Biochemist: The target is a YceI family protein from Cytophagales, possibly just one domain of it. Where does our 65-residue minibinder sit?

Target: MKLKETIFTILMLLMFLGTQAQDSKFFTKDSYAKFYSEAPLENIEAHNEQVQSIIDIAKNDVVISMPITGFTFEKSLMQEHFNENYMESDKFPKAEFQGVYTSATPIDMSKNTTYEVMVKGNLTIHGVTKSISTKGYIKVENNTLIATTTFFVKVADYKIEIPRISFKNIAEEVEVSVELKYQPFKS

Starting binder: MTKEEKNEKALKLMKEVKEFLKDNGKGSYLPVFILYALSQLKDNGFFDNDEEYEEFKKRAEKLLD

Co-folded model of the target and the binder:
């Protein structure tokens, strides 16, 4: 059984290299994420333009990765606190998602339209993995894909501690928005 | 095949994916390809537990260097 599983896994990696397997895969390495949190003294907003992803529209698989140090803040002191005190980016350098999506109909690259999807998978932040499910949209436009979602994250669920000596109160939930602009692998 | 031997074979295949990407002008996509390969291995039961996965992931991510 383990030999069959090993051979199967090796074959799956080799299938990724096959020309037909590449036709269903779309990639990005410089897409976008934002988070926003209301706080009594000031609202907190950060932007990340180093978001990477692969989507496979034949298998409905999606993976997303972004460096925590890729988040930029208007105030450099807040950015320093985010990395050193909140996220501990030296220890936990990335936020990652691994999951699947479902849609009512298969994605048809021949028609410029938008699909509503449900995305389900494992979100890892600050070394903590949680299963999430959220609505998203996949837009087909001229042989490219644009995927978007907005969802909420409770910071306590990921063991993110906000020091009391910081005067600002971070909301229990932050709003996360992601926009993925994919290109075909063979382009 | 031992755990170490299967992991070394998978890393060797990932090195071949790296060379394939470079030969096709797609080297800048290597980070997300590594994550995709890790996801496929995990979903297909390649790892016995999360600790083996995380150790392998650290080794695989060294291909970015």
């Amino acid at each position: 059984m383990k030999l069959k599983e090993t051979i199967f896994t090796i074959l799956m990696l080799l299938m990724f290299l096959g020309t037909q397997a590449q036709d269903s895969k779309f990639f990005t390495k410089d897409s976008y994420a934002k988070f926003y949190s209301e706080a009594p003294l000031e609202n907190i907003e950060a932007h990340n333009e180093q978001v990477q992803s692969i989507i496979d529209i034949a298998k409905n698989d999606v993976v997303i990765s972004m460096p925590i140090t890729g988040f930029t803040f208007e105030k450099s002191l807040m950015q320093e606190h985010f990395n050193e005190n909140y996220m501990e980016s030296d220890k936990f350098p990335k936020a990652e998602f691994q999951g699947v999506y479902t849609s009512a109909t298969p994605i048809d690259m021949s028609k410029n339209t938008t699909y509503e999807v449900m995305v389900k998978g494992n979100l890892t932040i600050h070394g903590v993995t949680k299963s999430i499910s959220t609505k998203g949209y996949i837009k087909v436009e001229n042989n490219t894909l644009i995927a978007t979602t907005t969802f909420f994250v409770k910071v306590a669920d990921y063991k993110i501690e906000i020091p009391r000596i910081s005067f600002k109160n971070i909301a229990e939930e932050v709003e996360v928005s992601v926009e993925l602009k994919y290109q075909p692998f063979k382009s | 095949m031992t755990k170490e031997e299967k992991n070394e074979k998978a890393l060797k295949l990932m090195k071949e994916v790296k060379e394939f990407l470079k030969d096709n002008g797609k080297g800048s996509y290597l980070p997300v390809f590594i994550l995709y390969a890790l996801s496929q291995l995990k979903d297909n039961g390649f790892f016995d537990n999360d600790e083996e996965y995380e150790e392998f992931k650290k080794r695989a991510e060294k291909l970015l260097d």

Structural biologist: Its second helix lies across the target's strands, around Phe27, Ile54 and Val63. Its first helix meets a helical stretch of the target, and its third reaches the target's Lys94, Glu96 and Gln98. All structures here are computed, and every effect on binding reflects a model's judgment of the interface, with nothing measured.

Biochemist: What about the binder mutations Leu35Phe and Tyr36His?

Structural biologist: Leu35 rests on the target's Val63 and Ser65, and Tyr36 on Phe16, Lys25, Ile54 and Val63. The mutant ranks far lower, with no reliable placement. Crowding at 35 or a smaller, more polar ring at 36 could be responsible.

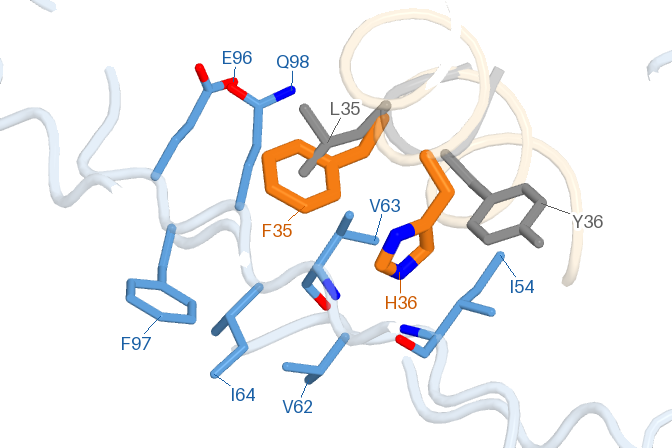
Leu35Phe and Tyr36His near target Ile54, Val63 and Gln98, with old side chains gray, new ones orange and target residues blue. In every panel, a dashed line is a polar contact in that particular model; the text goes by what most predictions agree on, which may be fewer bonds.

Biochemist: And Leu21Lys with Pro31Ser?

Structural biologist: Leu21 contacts the target's Phe185, while Pro31 only grazes Gln52. This pair is predicted to bind worse, and its position is uncertain. Lysine may suit the aromatic neighbor poorly, but the serine could also matter.

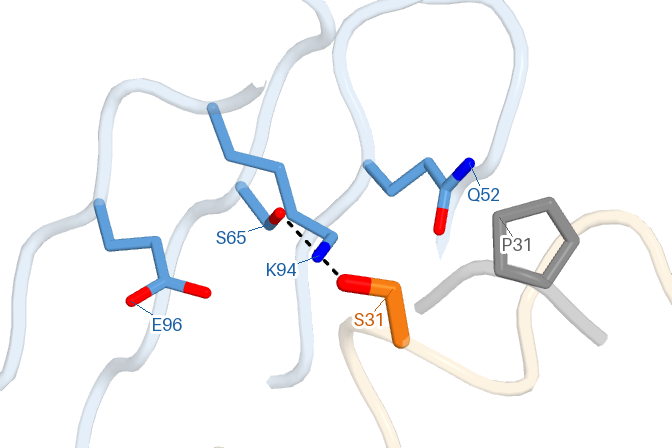
Pro31Ser with target Gln52, Ser65, Lys94 and Glu96.

Biochemist: How does Tyr36Leu do alone?

Structural biologist: It replaces the ring lying against the target's Phe16, Lys25, Ile54 and Val63. The mutant comes out far behind in the prediction, without a dependable pose. Hydrophobicity alone apparently cannot replace tyrosine's shape and hydroxyl.

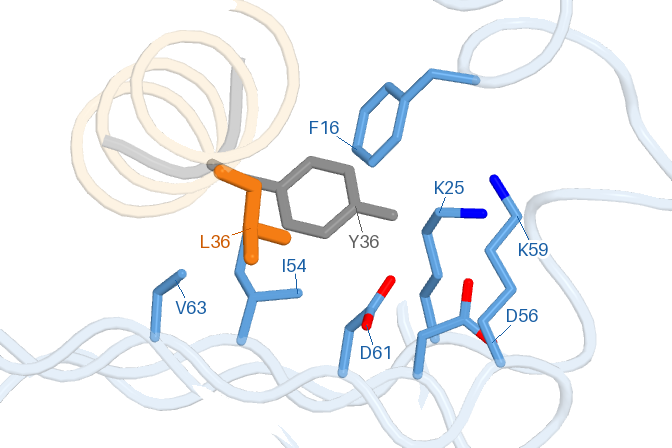
Tyr36Leu with target Phe16, Lys25, Ile54 and Val63.

Biochemist: What about Gln40His?

Structural biologist: Gln40 hydrogen-bonds to the target's Asp61. With histidine, the design is expected to be a much weaker binder, and the model cannot place it with confidence. A rigid ring may fail to reproduce the flexible amide's bond.

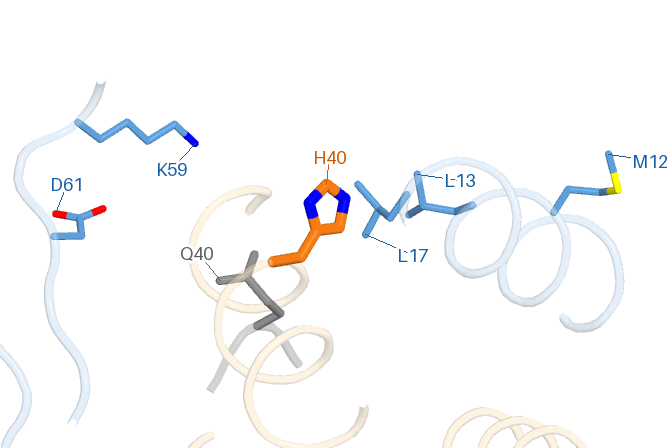
Gln40His with target Lys59 and Asp61.

Biochemist: Tyr29Leu together with Tyr36Asn?

Structural biologist: Tyr29 lies on the target's Phe27 and Thr28, and Tyr36 on the patch around Ile54. The mutant ranks far lower and has no settled pose. Losing two rings probably strips away much packing, though their shares cannot be separated.

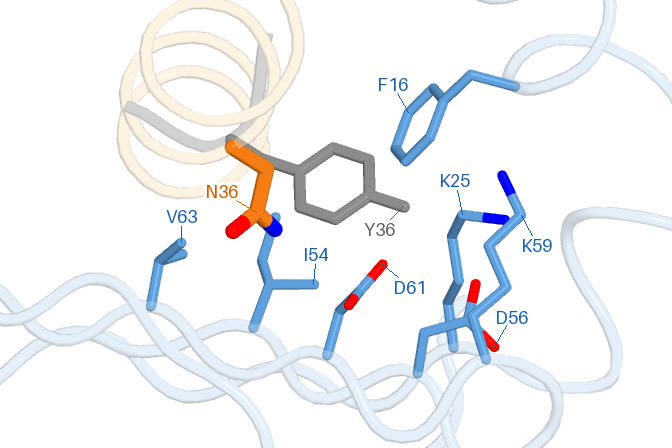
Tyr36Asn with target Phe16, Lys25, Ile54 and Val63.

Biochemist: What happens with Val32Lys and Gln40Arg?

Structural biologist: Val32 sits against the target's Gln52, Ser53 and Ile54, with a backbone hydrogen bond to Gln52; Gln40 bonds to Asp61. Predicted binding is far worse, and the placement is unreliable. Arginine could in principle pair with aspartate, but either long, charged side chain may fit badly.

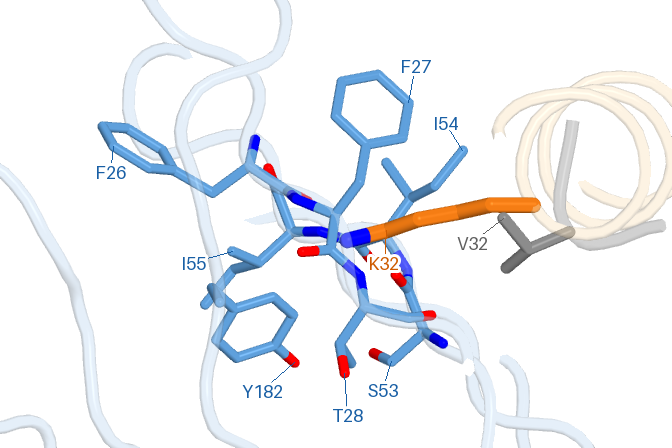
Val32Lys with target Phe27, Ser53 and Ile54.

Biochemist: And Val32Ile with Tyr36Phe?

Structural biologist: Both original residues touch the target's Ile54. Although the mutations are conservative, the pair falls far behind in the prediction, with no trustworthy pose. The added methyl may crowd the site, or the missing hydroxyl may matter.

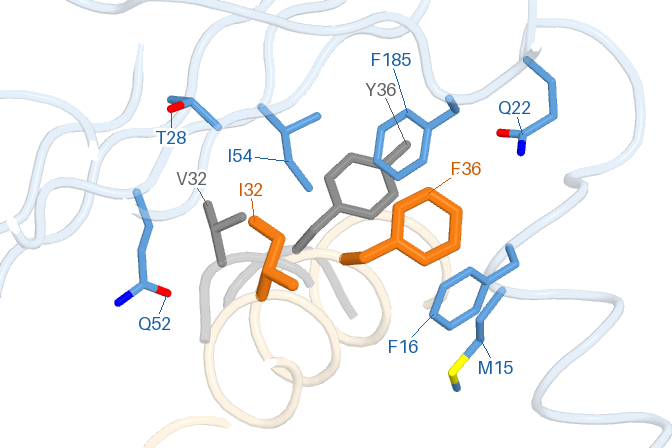
Val32Ile and Tyr36Phe with target Phe16, Gln52 and Ile54.

Biochemist: Ala37Met with Gln40Glu?

Structural biologist: Ala37 has no consistent target contact, while Gln40 has its bond to Asp61. This mutant is expected to be a far weaker binder, and its pose is unresolved. Glutamate could repel that aspartate, though methionine's bulk may contribute.

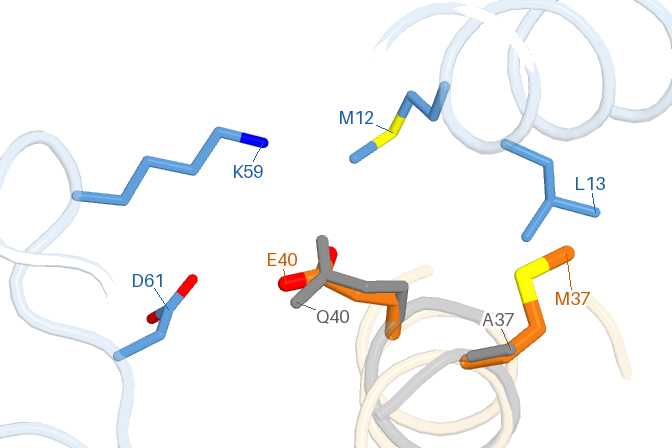
Ala37Met and Gln40Glu with target Met12, Leu13, Lys59 and Asp61.

Biochemist: What about Ala37Lys and Gly45Ala?

Structural biologist: Neither Ala37 nor the loop residue Gly45 touches the target steadily. The mutant ranks lower and is not reliably placed. The contacts offer no explanation, and the starting design remains the incumbent.

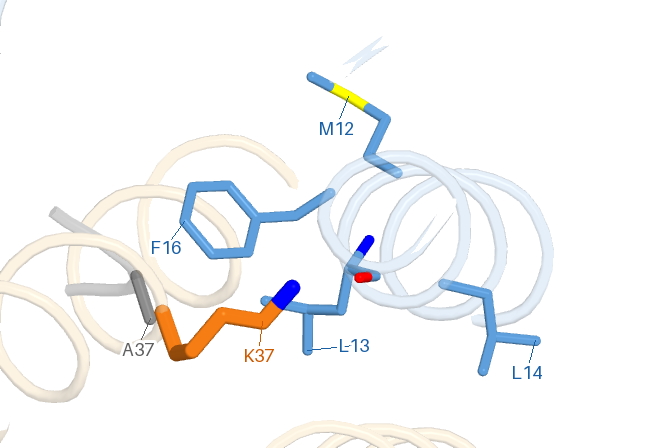
Ala37Lys with target Met12, Leu13, Leu14 and Phe16.

Biochemist: How about Met1Pro and Ser28Asp?

Structural biologist: Met1 makes no lasting contact, and Ser28 lies against the target's Lys29. The mutant is predicted to bind far better and becomes the incumbent. Asp28 keeps that packing, adding a salt bridge to Lys29 and a backbone hydrogen bond to Gln52. Pro1 stays uninvolved, and binder Leu13 loses contact with target Leu13. The charge pair is the likeliest explanation, though neither mutation appears alone.

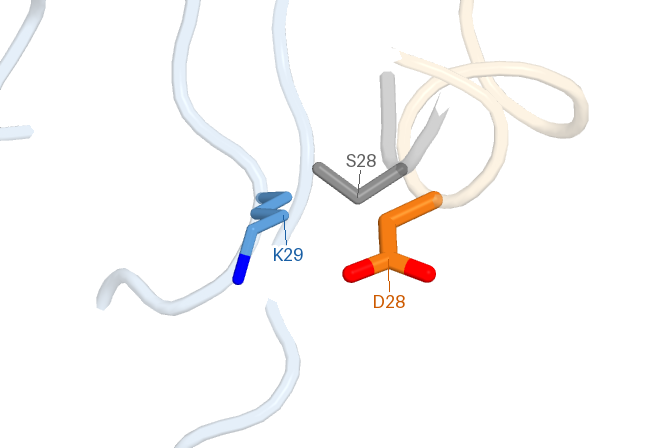
Ser28Asp with target Lys29.

Biochemist: Lys9Met and Asn24Arg on that background?

Structural biologist: Both original residues lie in the first helix, without steady target contacts. The pair ranks higher and is carried forward. Met9 meets the target's Ile10, and Arg24 lies against Phe185. The two Leu13 residues touch again, and binder Phe46 reaches target Thr9. Broader packing plausibly helps, since methionine suits nonpolar neighbors and arginine can lie flat on aromatic rings.

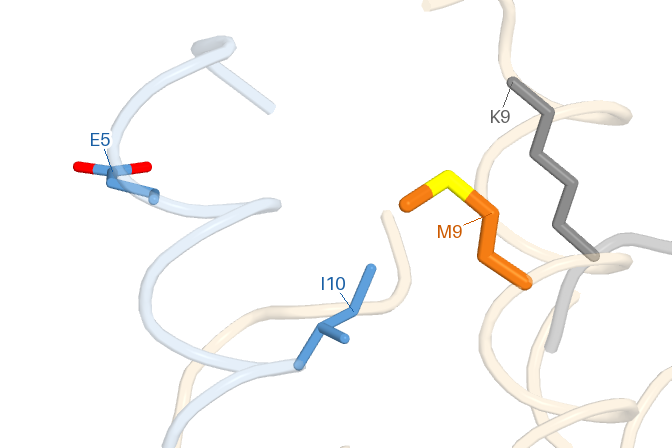
Lys9Met with target Glu5 and Ile10.

Biochemist: What does Tyr29Leu do by itself?

Structural biologist: In the incumbent, Tyr29 covers the target's Phe27, Thr28 and Lys29. The mutant comes out far behind in the prediction. Leucine keeps Phe27 and Lys29 but loses Thr28. Binder Val32 also loses its backbone bond to Gln52, and Phe33 its contact with Phe27, suggesting that the tyrosine helps seat the whole helix.

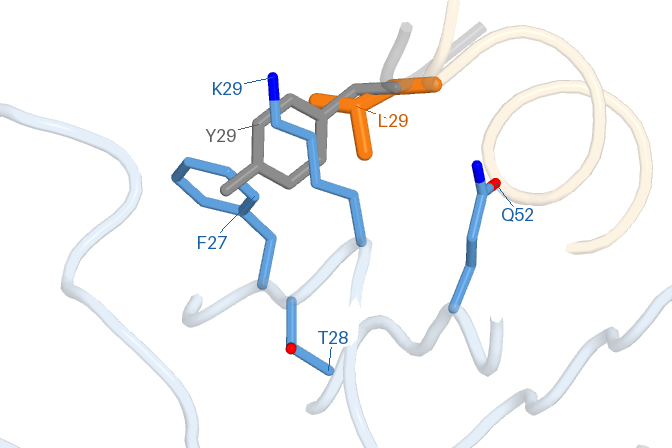
Tyr29Leu with target Phe27, Thr28, Lys29 and Gln52.

Biochemist: And the binder's Glu61Asp?

Structural biologist: Glu61, in the third helix, forms a salt bridge with the target's Lys94 but sits near the like-charged Glu96. The mutant is expected to be a stronger binder and takes over as incumbent. Aspartate keeps both relationships while the pose shifts. Binder Lys57 approaches target Lys94, and binder Met9, Leu13 and Phe33 lose their respective contacts with Ile10, Leu13 and Phe16. These changes do not explain the gain.

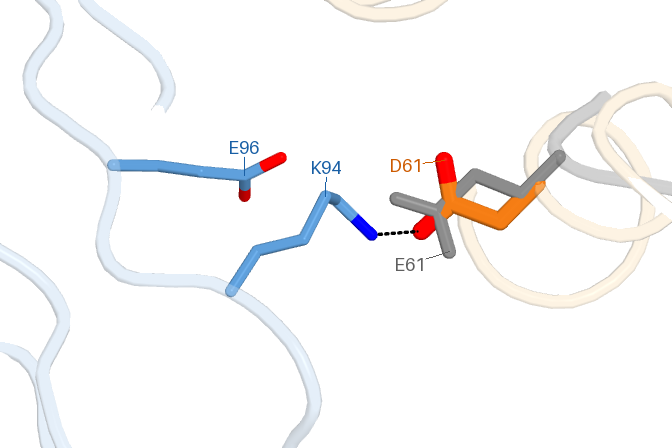
Glu61Asp with target Lys94 and Glu96.

Biochemist: Phe46Leu with Glu54Lys?

Structural biologist: Neither Phe46, in a loop, nor Glu54, in the third helix, now holds a steady target contact. The mutant ranks about level, so the incumbent stays. The replacements make no steady contacts either, which may explain the tie, although binder Ser39 gains a hydrogen bond to target Gln98.

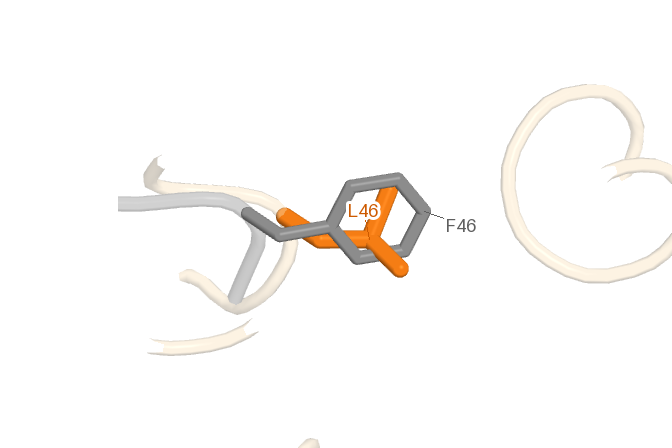
Phe46Leu, with no target residue close enough to draw.

Biochemist: What about Ala10Gly, Asp43Lys and Glu52Asp?

Structural biologist: Ala10 and Glu52 lack steady contacts, while Asp43 sits near the target's like-charged Asp61. The trio comes out ahead in the prediction and is kept. Lys43 forms a salt bridge with that aspartate, while Gly10 and Asp52 remain uninvolved. The Leu13 pair meets again, and binder Gln40 loses a hydrogen bond to target Lys59. Turning repulsion into attraction probably helps, though no mutant isolates it.

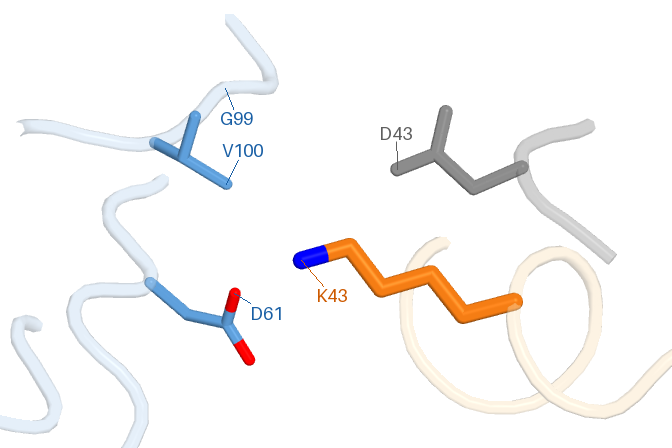
Asp43Lys with target Asp61, Gly99 and Val100.

Biochemist: Which design is best overall?

Structural biologist: That one, carrying Met1Pro, Lys9Met, Ala10Gly, Asn24Arg, Ser28Asp, Asp43Lys, Glu52Asp and Glu61Asp. It ranks far higher than the start, with a confidently predicted interface.

Final binder: PTKEEKNEMGLKLMKEVKEFLKDRGKGDYLPVFILYALSQLKKNGFFDNDEDYEEFKKRADKLLD

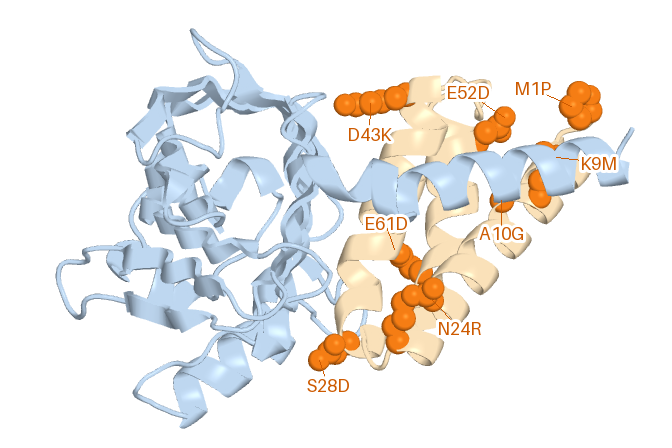
The final complex, with the target pale blue, the binder pale orange and side chains differing from the start as orange spheres.

Biochemist: So what does this target want from a binder?

Structural biologist: The predictions favor keeping the second helix's core: Tyr29 on the target's Phe27, Tyr36 on Ile54 and Val63, and Gln40 bonded to Asp61. Single mutations support each. Binder Val32, Phe33 and Leu35 supply hydrophobic packing, while Phe20, Leu21 and Arg24 gather on the target's Phe185, though their individual importance is less certain.

Around that core, the predictions favor complementary charges: binder Asp28 by target Lys29, binder Lys43 by target Asp61, and aspartate over glutamate at binder position 61, by target Lys94. They argue against replacing either tyrosine or the glutamine, and more tentatively against enlarging Val32 or Ala37 or placing acidic side chains beside the target's Asp61.